Client: Which surface does this minibinder cover? The target is a DUF3168 domain-containing protein from an unclassified Massilia.

Target sequence: MTILAAFLALVDPIMDGRAYRGVAPDGVQAPYAVFARVASVPGVTLDENGGADNESETRIQLDIYGAAGDVDARAAAVRSALKTWHISNVIQLELDSYESEVKLHRTMLDIATIHQ

Starting binder: DDDDDDDYKYLYFRSKRGERLGLYFSPDDVEIYLERDGEAREFRIDEEEKRRLRRFVLENRQNPEALRELLKSLLRYLIRRQ

Folding the sequences together gives this model.
Amino acid sequence: MTILAAFLALVDPIMDGRAYRGVAPDGVQAPYAVFARVASVPGVTLDENGGADNESETRIQLDIYGAAGDVDARAAAVRSALKTWHISNVIQLELDSYESEVKLHRTMLDIATIHQ
Amino acid sequence: DDDDDDDYKYLYFRSKRGERLGLYFSPDDVEIYLERDGEAREFRIDEEEKRRLRRFVLENRQNPEALRELLKSLLRYLIRRQ
Repeated sequence: MTILAAFLALVDPIMDGRAYRGVAPDGVQAPYAVFARVASVPGVTLDENGGADNESETRIQLDIYGAAGDVDARAAAVRSALKTWHISNVIQLELDSYESEVKLHRTMLDIATIHQ
Repeated sequence: DDDDDDDYKYLYFRSKRGERLGLYFSPDDVEIYLERDGEAREFRIDEEEKRRLRRFVLENRQNPEALRELLKSLLRYLIRRQ
């Protein structure tokens, strides 16, 4: 199972089946989530990136859209699921915003995963 | 709806050393918190720096790399002030 397939398996139930890789369908009902891989960094020394040699770090950007309460609840559930997820991970960045073009609240989570 | 503001409520960054930097945005202000070594501290910046920070975050809200680099730089600046 790929890292993105494992991530989808984690998040899709939290989003009631409305988690999409890359782009959401036109007209999708809120709340929904979109996620994508950001650039992976191959194995590095432990002093700067925290990973052992020969492990990969994959960064996943997750965006959750919806009404403010829905977004907050889904983001909290994702944070809780990540704490017990078997794949080592750190949420490095969070952004809460209101996106006027779609008139939805957004929480973005930038998640570093370390895996082989 | 005529109030199509792209307001940002919160921007949070966690360094690999576990330092935590949070920016809380309200309509006219930005609050900056830094937590390290179990202690949290609020920092104040001048009004021009608040506007620059808000503008940068707005312009880069779809660019997590740019936001991460901003917050890494801000973190190091704030740590050096202490």

Consultant: It covers the edge and adjoining face of a beta sheet. The binder's first strand pairs with the target's Gln92, Glu94 and Asp96, while its second helix and the preceding loop reach the target's Arg59, Gln61, Glu99 and Arg106. All structures and binding outcomes here are computed, not measured.

Client: For the first step, should Leu11Lys in the binder make binding worse?

Consultant: Yes, it is predicted to be worse, so the starting design stays. Leu11 rests against the target's Leu93 and Leu95, and with lysine the binder cannot be placed reliably. A charge is probably unwelcome in that hydrophobic patch.

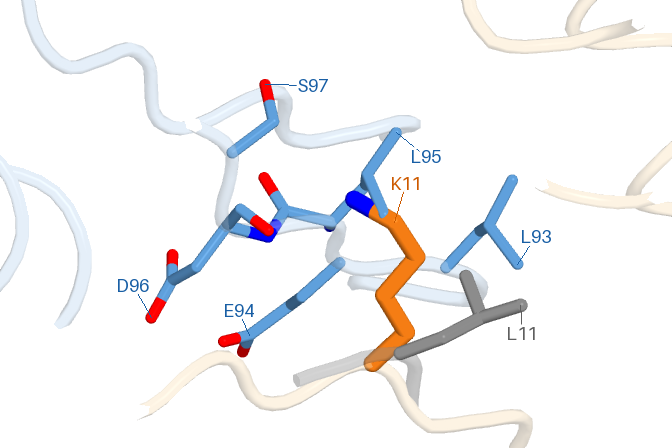
Leu11Lys laid onto the earlier pose near target Leu93 and Leu95, with the old side chain gray, the new one orange and target residues blue. The close-ups each come from a single predicted structure, whose polar contacts are dashed; only those that persist from model to model count as bonds in the text.

Client: Is Tyr12Arg a neutral mutation?

Consultant: No, it is predicted to help, and it is kept. Arginine retains tyrosine's backbone hydrogen bond and contact with target Glu94 and adds a salt bridge to it, while binder Lys9 gains one to target Asp96. Matching this acidic edge seems to outweigh having the target's Arg79 nearby.

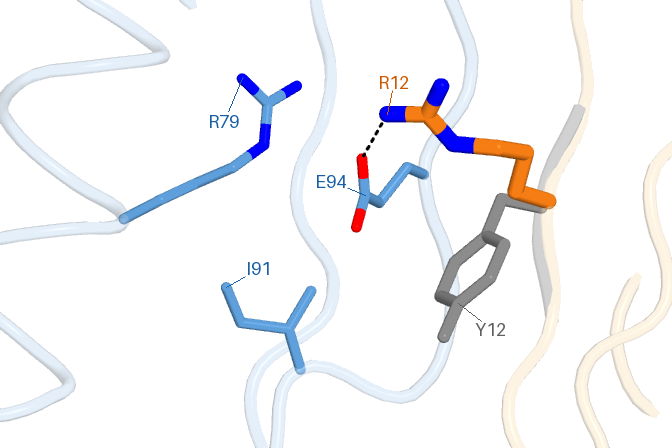
Tyr12Arg with target Arg79, Ile91 and Glu94.

Client: Does Lys9Met improve recognition of the target?

Consultant: Yes, modelled recognition improves, and the mutation is carried forward. This strand position gives up its backbone bond and salt bridge to target Asp96 and its hydrogen bond to His105, settling against Ser97 instead. Elsewhere, binder Arg61 nestles against target Glu99, while binder Asp6 loses both its unfavorable closeness to that glutamate and its bonds to target Ser100. With so many trades, the source of the gain is unclear.

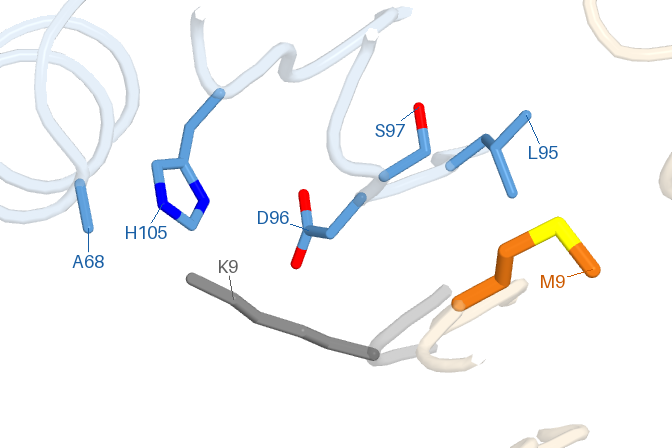
Lys9Met with target Asp96, Ser97 and His105.

Client: True or false: Pro64Val strengthens binding.

Consultant: False; predicted binding gets far weaker, so proline stays. In the second helix, Pro64 lies against target Gln61 and Asp110. With valine, the binder sits differently and this residue only grazes target Leu46. The branched side chain may fit the original site poorly.

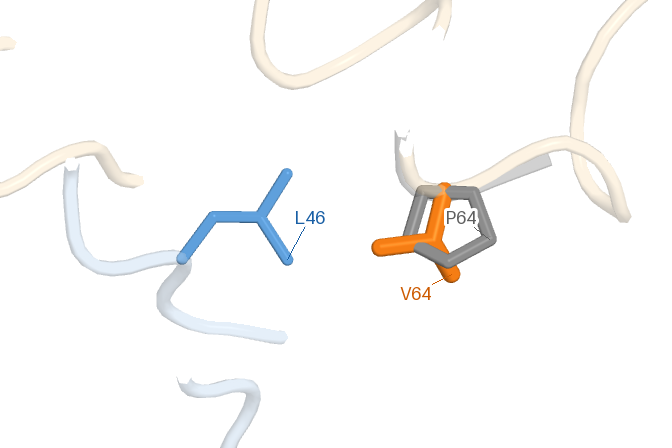
Pro64Val near target Leu46, with the old binder laid onto the new pose.

Client: Will Phe13Leu let the binder engage more strongly?

Consultant: No, less strongly in the prediction, so it is dropped. From the first strand, Phe13 touches target Gln92 and Leu93, whereas leucine reaches only Leu93. The broad ring probably covers this surface better.

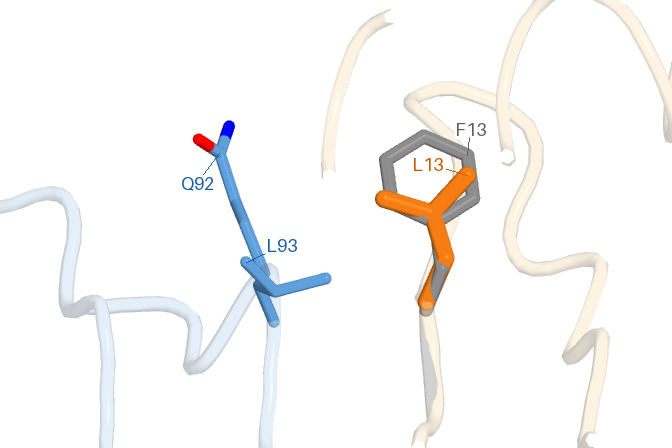
Phe13Leu with target Gln92 and Leu93.

Client: How would binding shift with Gln62Arg?

Consultant: It is not expected to shift much, and glutamine stays. This loop residue trades a hydrogen bond with target Arg106 for a salt bridge with Glu99. Its new positive charge also lies near Arg106, which may cancel the benefit.

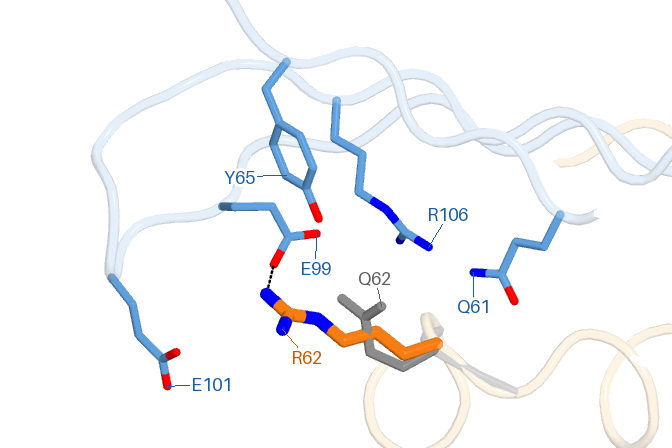
Gln62Arg with target Glu99 and Arg106.

Client: Should the Arg14Leu variant bind worse than the best design so far?

Consultant: No, it is predicted to bind better, and it takes over. Either residue makes the same backbone hydrogen bond from the first strand to target Gln92, so the contacts don't explain the gain.

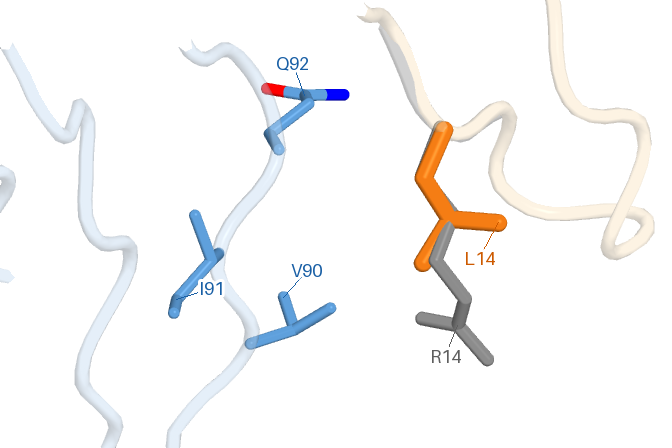
Arg14Leu with target Val90, Ile91 and Gln92.

Client: Is Arg61Lys neutral as far as binding goes?

Consultant: Yes, it is computed to be neutral, so arginine remains. In this binder loop, lysine keeps the salt bridge to target Glu99 and the bond from its own backbone to Arg106. It loses the snug fit against Glu99 but touches target Leu95 and bonds to the backbone of Tyr98. Either positive side chain seems adequate.

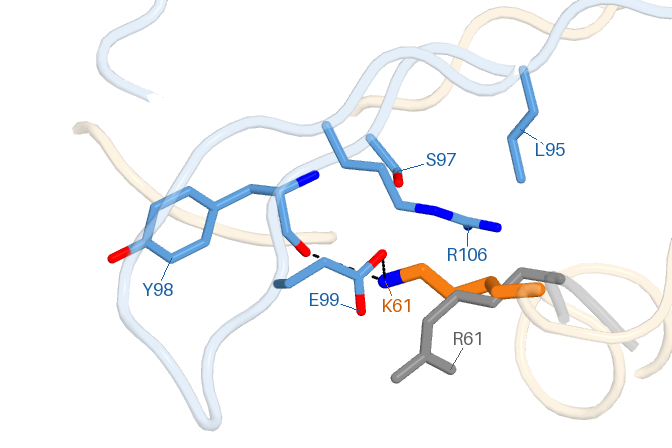
Arg61Lys with target Leu95, Tyr98, Glu99 and Arg106.

Client: Does Tyr8Thr give better recognition?

Consultant: No, predicted recognition is unaffected, and tyrosine stays. Both residues merely brush target Asp96, Ser97 and Tyr98 from the loop before the first strand, so there is probably little to gain or lose.

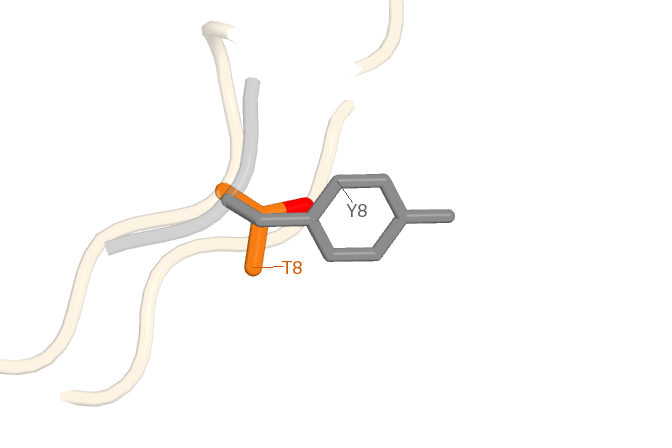
Tyr8Thr, with no target residue close enough to draw.

Client: True or false: Phe13Tyr strengthens binding.

Consultant: False; modelled binding is essentially unchanged, and phenylalanine is retained. Both rings lie against target Gln92 and Leu93. Taken with the leucine result, this suggests that the ring matters and the hydroxyl adds little.

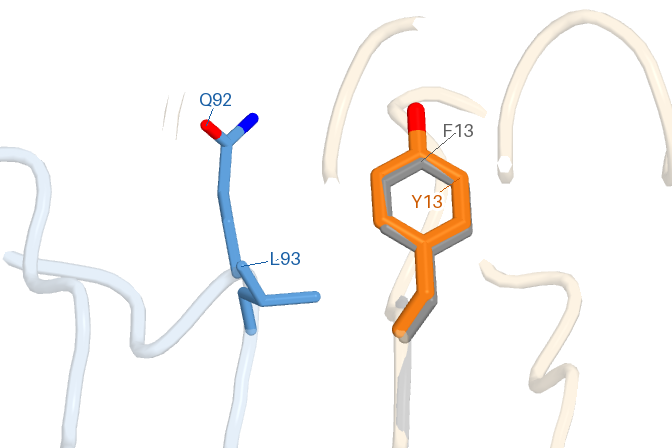
Phe13Tyr with target Gln92 and Leu93.

Client: Will Asp5Glu give the binder a firmer hold?

Consultant: No, the expected hold is about the same, so it is not adopted. Asp5, in the opening loop, touches target Tyr98, while glutamate finds no lasting partner. Binder Tyr10 and Arg68 gain contacts with target Asp96 and Asp110 respectively, perhaps compensating.

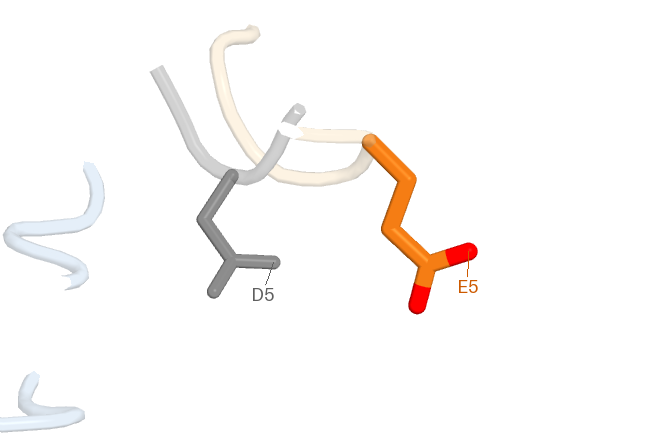
Asp5Glu, with the old binder laid onto the new pose and no target residue close enough to draw.

Client: How would binding shift if the binder took on Pro64Ala?

Consultant: It is predicted to strengthen, making this the best design so far. Alanine keeps proline's current contacts with target Gln61 and Met108, also meets Asp110, and hydrogen-bonds to Gln61 through its backbone. Binder Gln62 gains a backbone bond to that same glutamine and loses its bond to target Arg106, and binder Tyr10 settles against target Asp96. Alanine is small and has the backbone NH that proline lacks, which may help the helix seat closely.

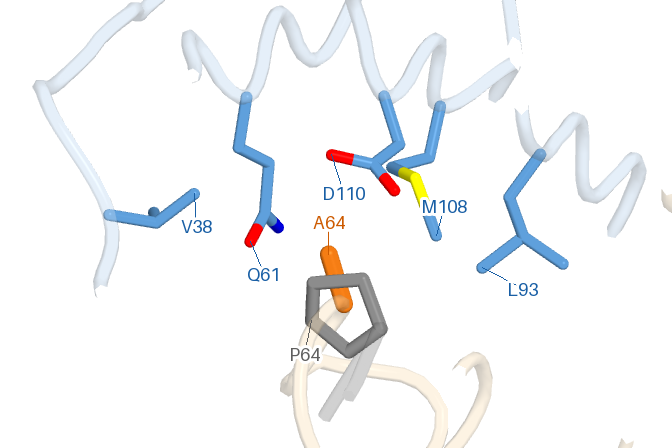
Pro64Ala with target Gln61, Met108 and Asp110.

Client: Should Leu67Gly bind worse than that design?

Consultant: Yes, far worse by prediction, so it is rejected. Leu67 reaches from the second helix to target Leu93, and with glycine no trustworthy arrangement of the complex emerges. Glycine removes the hydrophobic side chain and may also loosen the helix.

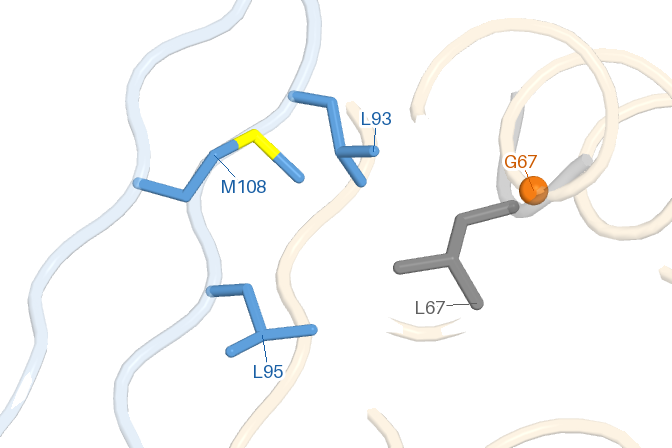
Leu67Gly with target Leu93, Leu95 and Met108.

Client: With Ala64 now in the binder, is Phe13Tyr a neutral step?

Consultant: Yes, it is again predicted to be neutral, and phenylalanine stays. Either ring covers target Gln92 and Leu93. Binder Gln62 regains its hydrogen bond to target Arg106, without evident benefit.

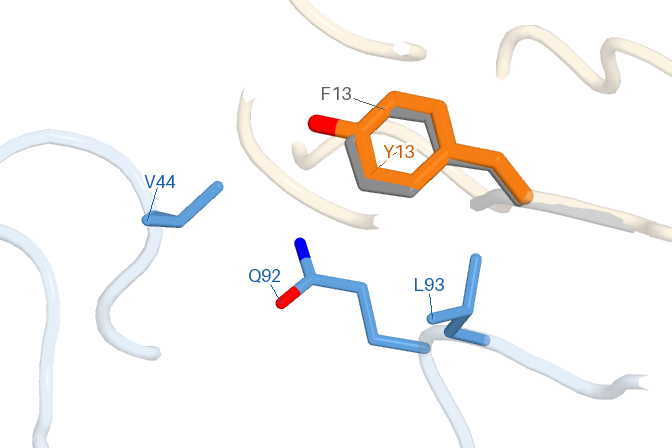
Phe13Tyr with target Val44, Gln92 and Leu93.

Client: Does Gln62Gly improve recognition?

Consultant: No, computed recognition is about the same, so it is not kept. Glycine loses the hydrogen bond to target Glu99 but preserves the backbone bond to target Gln61, while binder Arg12 fits less closely against target Glu94. Since arginine was also neutral, the side chain at binder position 62 seems to matter little.

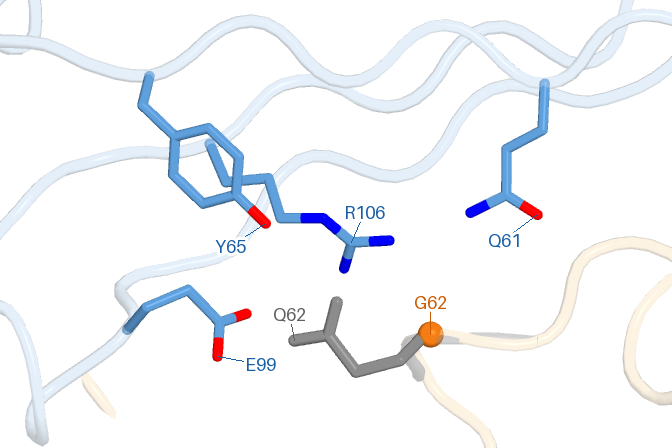
Gln62Gly with target Gln61, Glu99 and Arg106.

Client: True or false: Ala64Tyr strengthens binding.

Consultant: False; predicted binding is far weaker, and alanine stays. Tyrosine touches target Val38 but abandons Gln61, Met108 and Asp110. Binder Leu67 also parts from target Leu93, binder Gln62 loses its backbone bond, and binder Arg61 no longer lies snugly on target Glu99. The large ring probably props the helix away from the sheet.

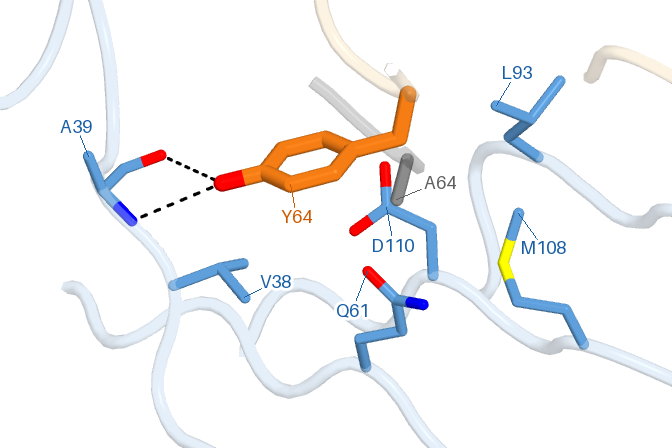
Ala64Tyr with target Val38, Gln61, Met108 and Asp110.

Client: Which design is best overall?

Consultant: The one carrying Lys9Met, Tyr12Arg, Arg14Leu and Pro64Ala. It is predicted to bind far better than the start, with a confidently modelled interface.

Final binder: DDDDDDDYMYLRFLSKRGERLGLYFSPDDVEIYLERDGEAREFRIDEEEKRRLRRFVLENRQNAEALRELLKSLLRYLIRRQ

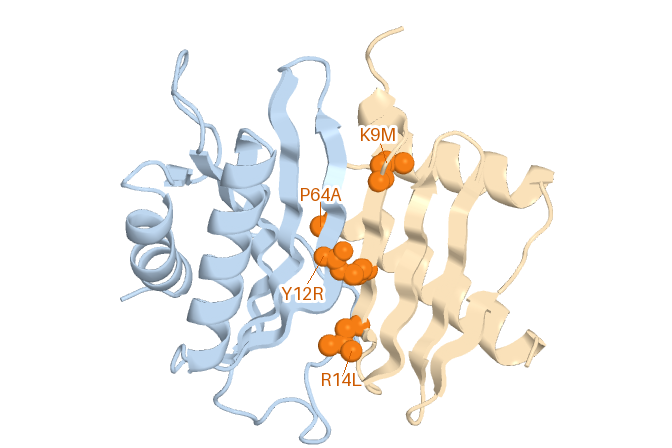
The final complex, with the target pale blue, the binder pale orange and side chains that differ from the start as orange spheres.

Client: What does this target want from a binder?

Consultant: The predictions favor a strand whose positions 10, 12 and 14 pair with the backbone of target Asp96, Glu94 and Gln92. Arginine suits binder position 12, where it ends up bridging both acids. Methionine at 9 and leucine at 14 are also favored, for less clear reasons.

They also favor a hydrophobic cluster around target Leu93, made from the binder's Leu11, an aromatic ring at 13, and Leu67, with the untested Leu71 alongside. On the sheet face, binder position 64 does best with a small alanine, and either arginine or lysine at binder position 61 can pair with target Glu99. Binder positions 5, 8 and 62 tolerate the mutations tried. The predictions argue against a charge like lysine's at 11, losing the ring at 13, glycine at 67, and a branched or bulky side chain at 64.